User: What stands out at this target site is a lysine in the loop near the target's N-terminus, a positive charge beside a greasy patch. The target is an IS110 family transposase from Bacteria, and the binder is a nanobody. Here are the sequences.
Target: MKFYIKQHKYYCSIDLHTRSMYVCILDSKSQVKFHKNIKTSPDALMKAIKPYLDDLVVAHVLPALGSRFL
Starting nanobody: QVQLQESGGGLVQAGDSLRLSCAASGRTSSIGAMGWFRQAPGKEREFVAGILWELGLAHYADFVKGRFTISRDNVKNTVYLQMNSLKPEDTAVYYCAAARESAFSRKPSYYDYWGQGTQVTVSS
How does the nanobody meet that lysine?

Expert: The lysine is K6, and the nanobody's D112 forms a salt bridge with it while Y110 packs against it and the neighboring H8. Both binder residues are in CDR3, as is F104, which sits among the target's I49, L53 and V58. CDR2 adds leucines over the greasy patch, and its E54 hydrogen-bonds to the target's H60. Nobody has measured binding here: the structures and the effects of every mutation are computed by a prediction model. Numbering simply counts along each chain, not by an antibody scheme.

User: Take L57Y+F104N, one mutation in CDR2 and one in CDR3. The claim is that this mutant binds better than the parent sequence. Agree or disagree?

Expert: Disagree; it is predicted to bind worse. In the parent sequence, L57 packs on the target's L45 and M46, while F104 covers I49, L53 and V58 and pairs backbone to backbone with L56. The model no longer places the mutant's interface with confidence, so its new contacts can't be read. Polar asparagine probably suits the greasy surface around F104 poorly, but the two mutations can't be separated.

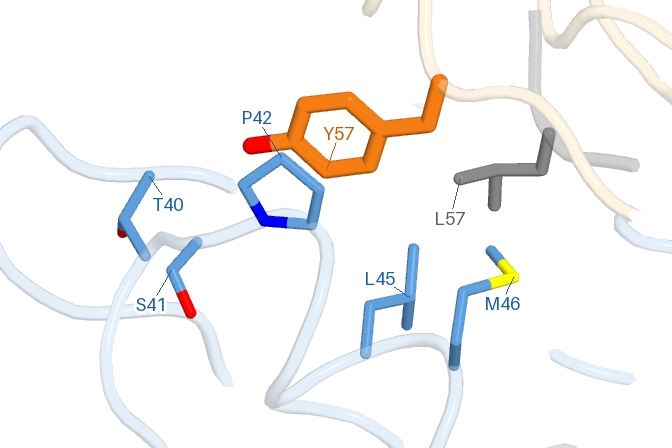
Close-up of L57Y near the target's T40, S41, P42, L45 and M46, with the old side chain in gray, the new one in orange and the target in blue. Dashes in these pictures mark polar contacts in a single prediction; the description keeps to bonds found in a majority of the models.

User: Back to the parent sequence, then. Does S29F+S109E, in CDR1 and CDR3, weaken the interaction between binder and target?

Expert: No, the interaction is predicted to be essentially unaffected. Residue 29 has no steady contact with the target as serine or as phenylalanine. Residue 109 is only marginally near K6 either way, so the glutamate's negative charge gains no firm hold on that lysine. F104 loses its packing on V58, without a visible cost. Both mutations probably sit too far out to matter much.

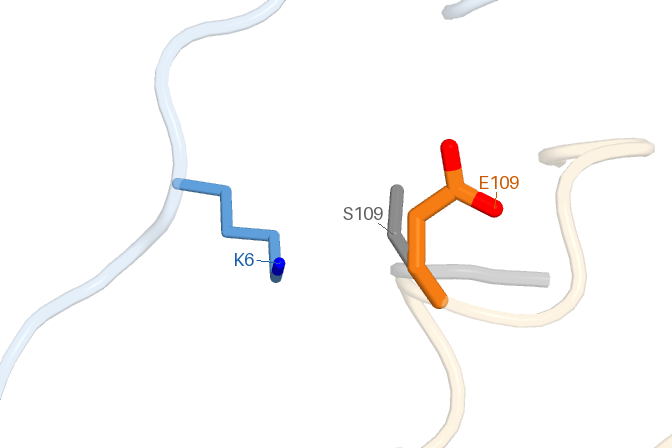
Close-up of S109E beside the target's K6.

User: Say we engineer Y111Q into the parent sequence, right beside Y110 in CDR3. Gain, loss, or no real change in binding?

Expert: No real change is expected. Y111 has only a glancing contact with the target's K6, and Q111 has no steady contact at all. Swapping an aromatic ring for a polar chain probably costs little here because the ring was hardly engaged. Being next door to Y110 doesn't make Y111 equally important.

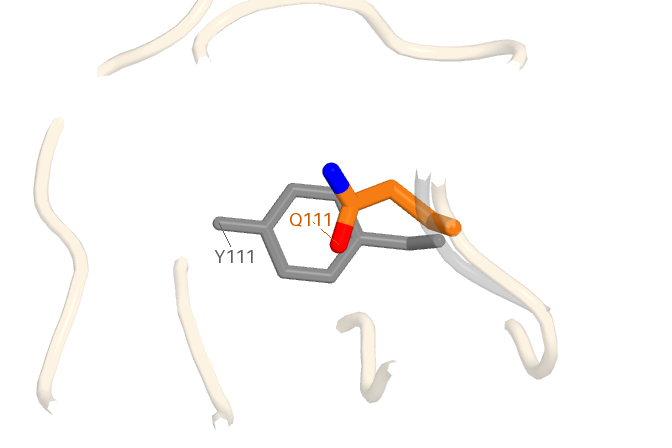
Close-up of Y111Q, with no target residue near enough to be drawn.

User: Could S102R, in the middle of CDR3, boost binding to the target?

Expert: No, binding likely stays level with the parent sequence. S102 already pairs backbone to backbone with the target's V58, and its side chain hydrogen-bonds to V58's backbone. R102 keeps both bonds and adds packing on V58, while E101 now packs on H8. In CDR2, though, L52 loses V58 and E54 loses H60. The longer arginine probably gains locally about what is given up elsewhere.

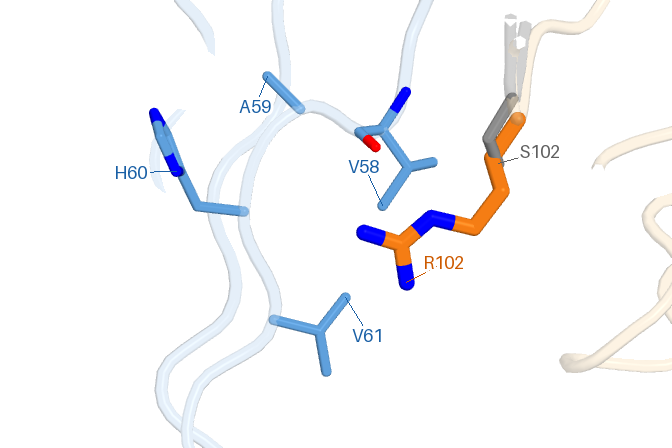
Close-up of S102R near the target's V58, A59, H60 and V61.

User: Next to it is A103. Is A103V likely to make the parent sequence stickier toward the target?

Expert: No, stickiness is likely unchanged. Alanine and valine both pack on the target's V57, so the slightly larger side chain makes no new partner of its own. F104 picks up L56 but loses V58, and in CDR2 the contacts of E54 and L55 with H60 disappear. The modest increase in greasy bulk is tolerated, probably because it keeps the same character against V57.

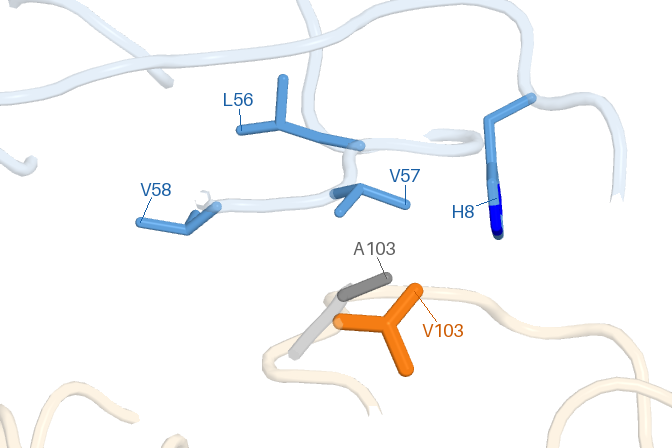
Close-up of A103V near the target's H8, L56, V57 and V58.

User: What consequence does L52Q+F104E have for the parent sequence's binding? One is in CDR2, the other in CDR3.

Expert: Binding is predicted to become much weaker. L52 packs on the target's V58, and F104 packs on I49, L53 and V58. With both replaced, the model gives no trustworthy placement of either new side chain. Glutamate brings a negative charge to a greasy surface, which is the likelier problem, but glutamine arrives with it and the damage can't be divided.

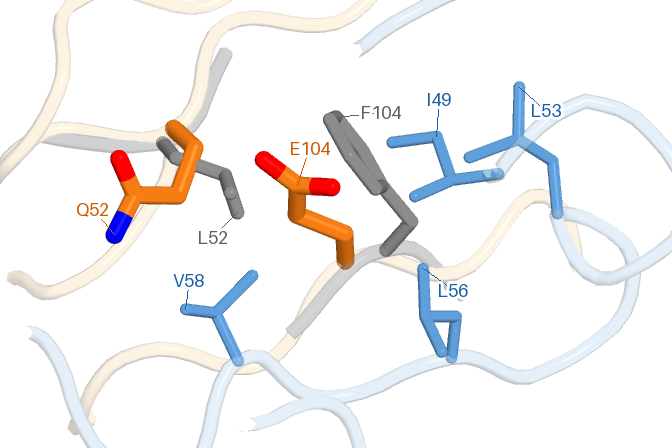
Close-up of F104E and L52Q near the target's I49, L53, L56 and V58.

User: Consider R100T, at the start of CDR3. Claim: this mutant is a better binder than the parent sequence. Agree or disagree?

Expert: Disagree; it is predicted to be about equal. R100 only grazes the target's I5, and T100 has no steady contact. L55 also loses H60 and F104 loses V58, yet the prediction holds level. The shorter, uncharged threonine probably gives up little because the arginine has no firm partner in this parent sequence.

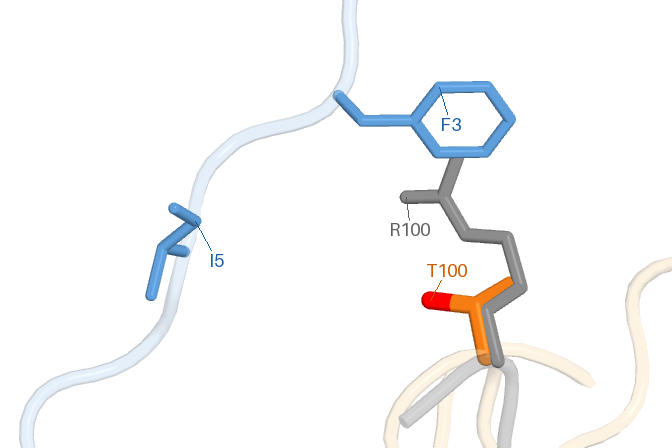
Close-up of R100T near the target's F3 and I5.

User: Does S102M+D112E, both in CDR3, weaken the interaction?

Expert: No, it is predicted to stay essentially the same. M102 keeps the backbone pairing with the target's V58 and packs on it, but loses the serine's side-chain bond to V58's backbone. E112 keeps the negative charge yet only skims K6, so the salt bridge goes. F104 gains M46 and L56, while L52 loses V58 and E54 loses H60. The new greasy contacts may offset the lost polar ones.

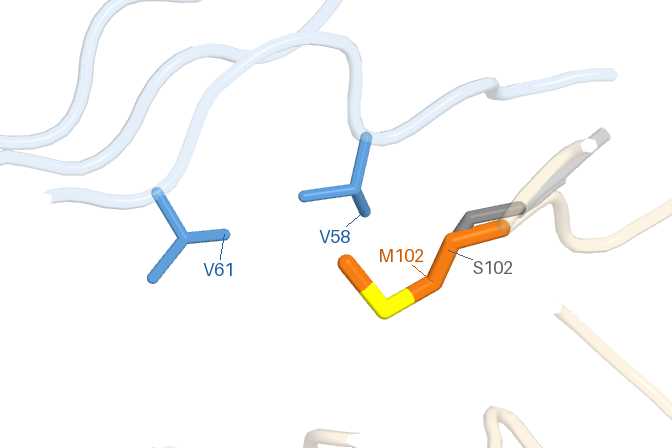
Close-up of S102M near the target's V58 and V61.

User: Say we engineer L52S+F104P into the parent sequence. Gain, loss, or no real change?

Expert: A large loss is predicted. L52's packing on the target's V58 is at stake again, as is F104's hold on I49, L53 and V58. Neither S52 nor P104 settles into a position the model trusts. Proline lacks phenylalanine's aromatic ring and probably fills this greasy site poorly. Serine is also smaller and more polar than leucine, so the blame may be shared.

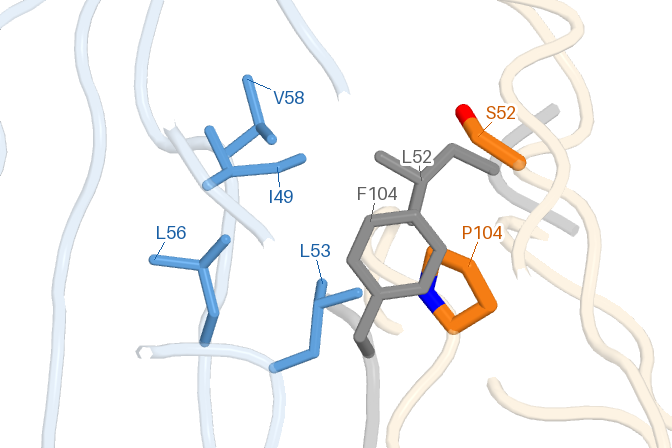
Close-up of F104P and L52S near the target's I49, L53, L56 and V58.

User: Could A99Y+S105M, two mutations within CDR3, boost the parent sequence's binding?

Expert: Yes, it likely boosts binding by a large margin. A99 has no steady contact with the target, whereas Y99 packs on H8 and hydrogen-bonds to it. S105 barely meets D54 and D55, whereas M105 packs on D55. E101 also gains a salt bridge with K2, L57 reaches F69 and F104 reaches M46, though E54 and L55 both lose H60. A tyrosine offers both a ring and a hydroxyl to H8, a plausible source of gain, but the pair was not split. Both mutations carry forward into a new parent sequence.

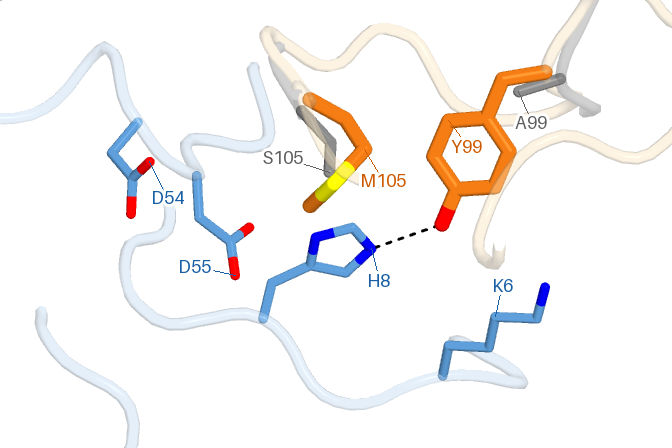
Close-up of S105M and A99Y near the target's K6, H8, D54 and D55.

User: With Y99 and M105 in place, is R100M+F104I likely to make the binder stickier?

Expert: No, it is likely less sticky. I104 keeps the target's L53 and L56, including the backbone pairing, but loses M46, I49 and V58. M100 loses the packing that R100 now has on I5. Nearby, Y99 gives up its hydrogen bond to H8, and E101 its salt bridge with K2. Isoleucine is greasy but smaller than phenylalanine and has no ring, so it probably covers less of the patch. R100M may contribute too.

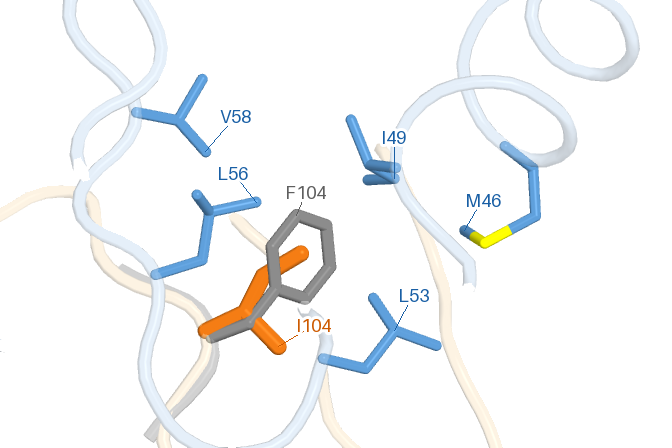
Close-up of F104I near the target's M46, I49, L53, L56 and V58.

User: What consequence does Y99G+Y110N have, removing two CDR3 tyrosines from that same parent sequence?

Expert: Binding is predicted to become much weaker. G99 has no steady contact, so the packing and hydrogen bond to the target's H8 vanish. N110 keeps its backbone bond to K6 but loses the packing on K6 and H8 and the side-chain bond to Q7's backbone. E101 switches from K2 to H8, and M105 leaves D55. Losing two aromatic rings is a likely cause, though this mutant doesn't rank them.

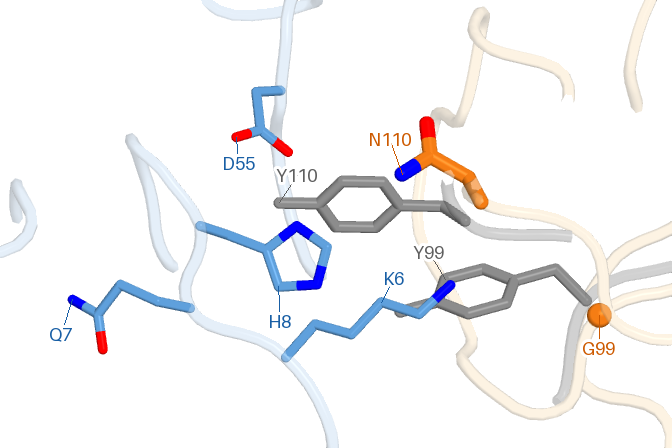
Close-up of Y110N and Y99G near the target's K6, Q7, H8 and D55.

User: S102R was level earlier. Now the claim is that, added to Y99 and M105, it makes a better binder than the parent sequence. Agree or disagree?

Expert: Agree; it is predicted to bind better. S102 here has only the backbone pairing with the target's V58. R102 keeps that, adds a side-chain bond to V58's backbone and packs on V58. D112 gains its salt bridge with K6, and L55 moves from F69 to S67, while L57 also leaves F69. The arginine's reach probably counts for more here because serine's side-chain bond is already missing. S102R joins A99Y and S105M in the new parent sequence.

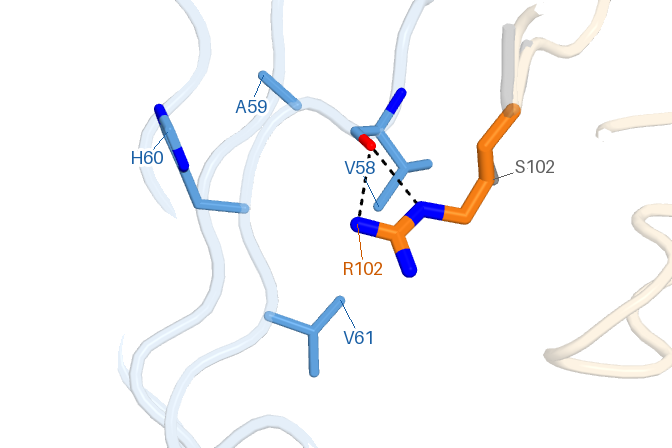
Close-up of S102R near the target's V58, A59, H60 and V61.

User: Does L55A+F104P, in CDR2 and CDR3, weaken this parent sequence's interaction?

Expert: Yes, it is predicted to weaken it severely. L55 packs on the target's S67, and F104 now covers M46, I49, L53, L56 and V58. The model can't settle on a position for either replacement. Proline again lacks the aromatic bulk that F104 spreads over this greasy surface, a likely cause, but the smaller alanine at 55 could add to the loss.

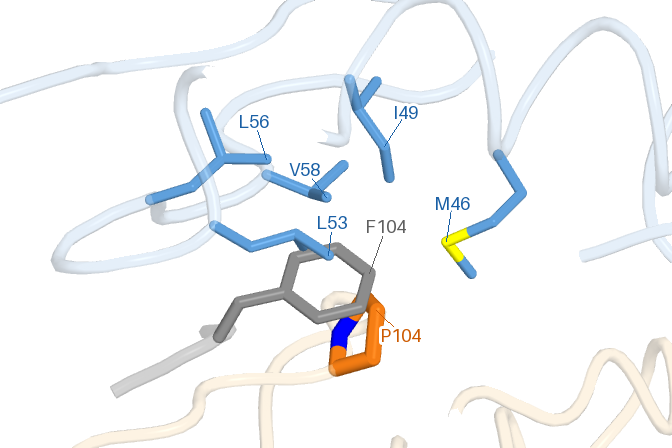
Close-up of F104P near the target's M46, I49, L53, L56 and V58.

User: Say we engineer Y110N alone into the parent sequence. Gain, loss, or no real change?

Expert: Loss is predicted. N110 keeps the backbone bond to the target's K6, but the packing on K6 and H8 goes, as does the side-chain bond to Q7's backbone. Asparagine is smaller and has no ring, which probably explains the cost. With no second mutation, this loss belongs to position 110 itself.

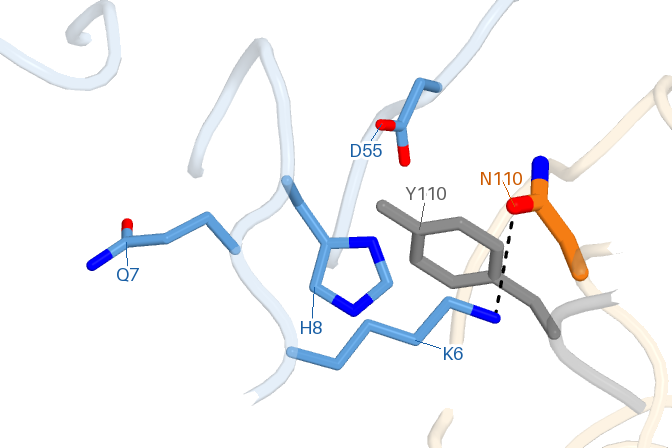
Close-up of Y110N near the target's K6, Q7, H8 and D55.

User: Could R100W, a larger aromatic at the start of CDR3, boost binding?

Expert: No, binding is predicted to drop. R100 just touches the target's I5, and W100 finds no steady contact. Its neighbor E101 loses the salt bridge with K2 and the packing on Y4, gaining a hydrogen bond to H8 and packing on V57 instead. Losing the charge pair with K2 is the likeliest cost. R100T was tolerated earlier, in a parent sequence that lacked that salt bridge.

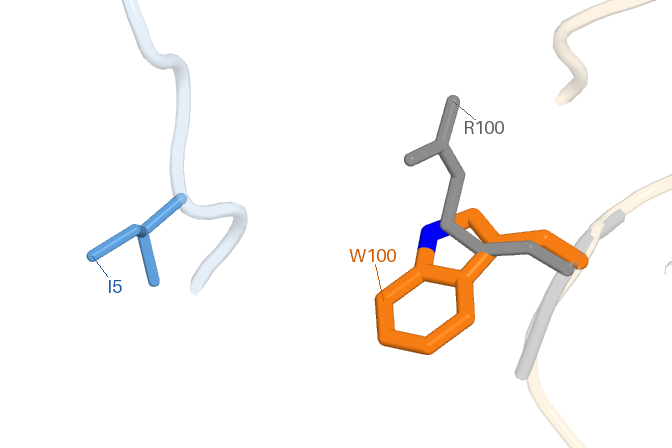
Close-up of R100W near the target's I5.

User: Is Y99F+A103H likely to make the parent sequence stickier?

Expert: No, it is likely far less sticky. F99 loses both contacts with the target's H8 and merely brushes Y4. H103, by contrast, hydrogen-bonds to H8 and D55 and packs on H8, D55, L56 and V57. Elsewhere, E101 trades K2 for H8, and F104 loses V58. Phenylalanine lacks tyrosine's hydroxyl, which probably hurts, but the many new histidine contacts leave the size of the drop only partly explained.

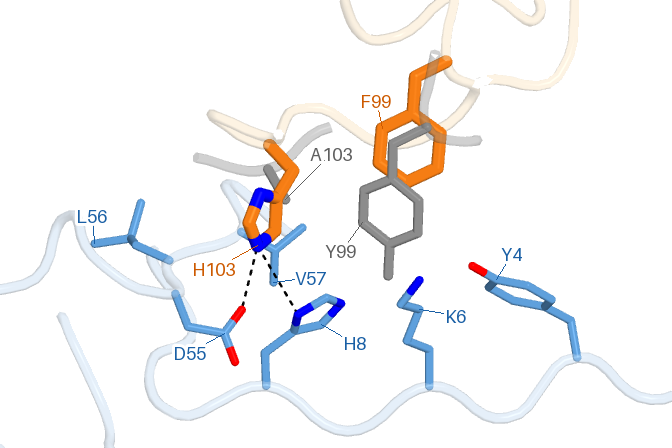
Close-up of A103H and Y99F near the target's Y4, K6, H8, D55, L56 and V57.

User: Which sequence is the overall best?

Expert: It is the parent sequence carrying A99Y, S105M and S102R, predicted to bind far better than the starting nanobody.
Final nanobody: QVQLQESGGGLVQAGDSLRLSCAASGRTSSIGAMGWFRQAPGKEREFVAGILWELGLAHYADFVKGRFTISRDNVKNTVYLQMNSLKPEDTAVYYCAAYRERAFMRKPSYYDYWGQGTQVTVSS

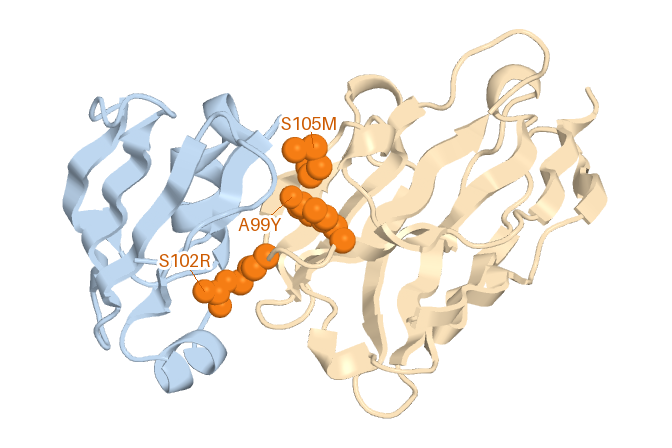
The whole final complex, with the target in pale blue, the binder in pale orange and the side chains changed from the start shown as orange spheres.

User: So what does this target want from a binder?

Expert: The predictions favor a CDR3 that covers the greasy patch and also grips the N-terminal loop. At the patch, position 104 favors phenylalanine over M46, I49, L53, L56 and V58. Every mutant that replaces it, with asparagine, glutamate, proline or isoleucine, is predicted to be worse, though always alongside a second mutation.

At the loop, position 110 favors tyrosine against K6 and H8, the clearest single-mutation lesson. Tyrosine at 99 looks favorable for H8, and methionine at 105 for D55, but they arrived together, and the mutants that remove Y99 also change another residue. Negative charge suits E101, facing K2, and D112, facing K6, although the K6 salt bridge was lost once without a predicted penalty. Arginine at 102 helps along V58, but only once Y99 and M105 are present.

Avoid polar, charged or undersized side chains at 104, and avoid stripping the ring from 110. Tryptophan at 100 is also disfavored in the improved binder. E54's contact with H60 seems dispensable, since it disappears from several mutants predicted to be level or better. Contacts are best judged by which ones are kept, because a mutant can gain many and still be predicted to bind worse.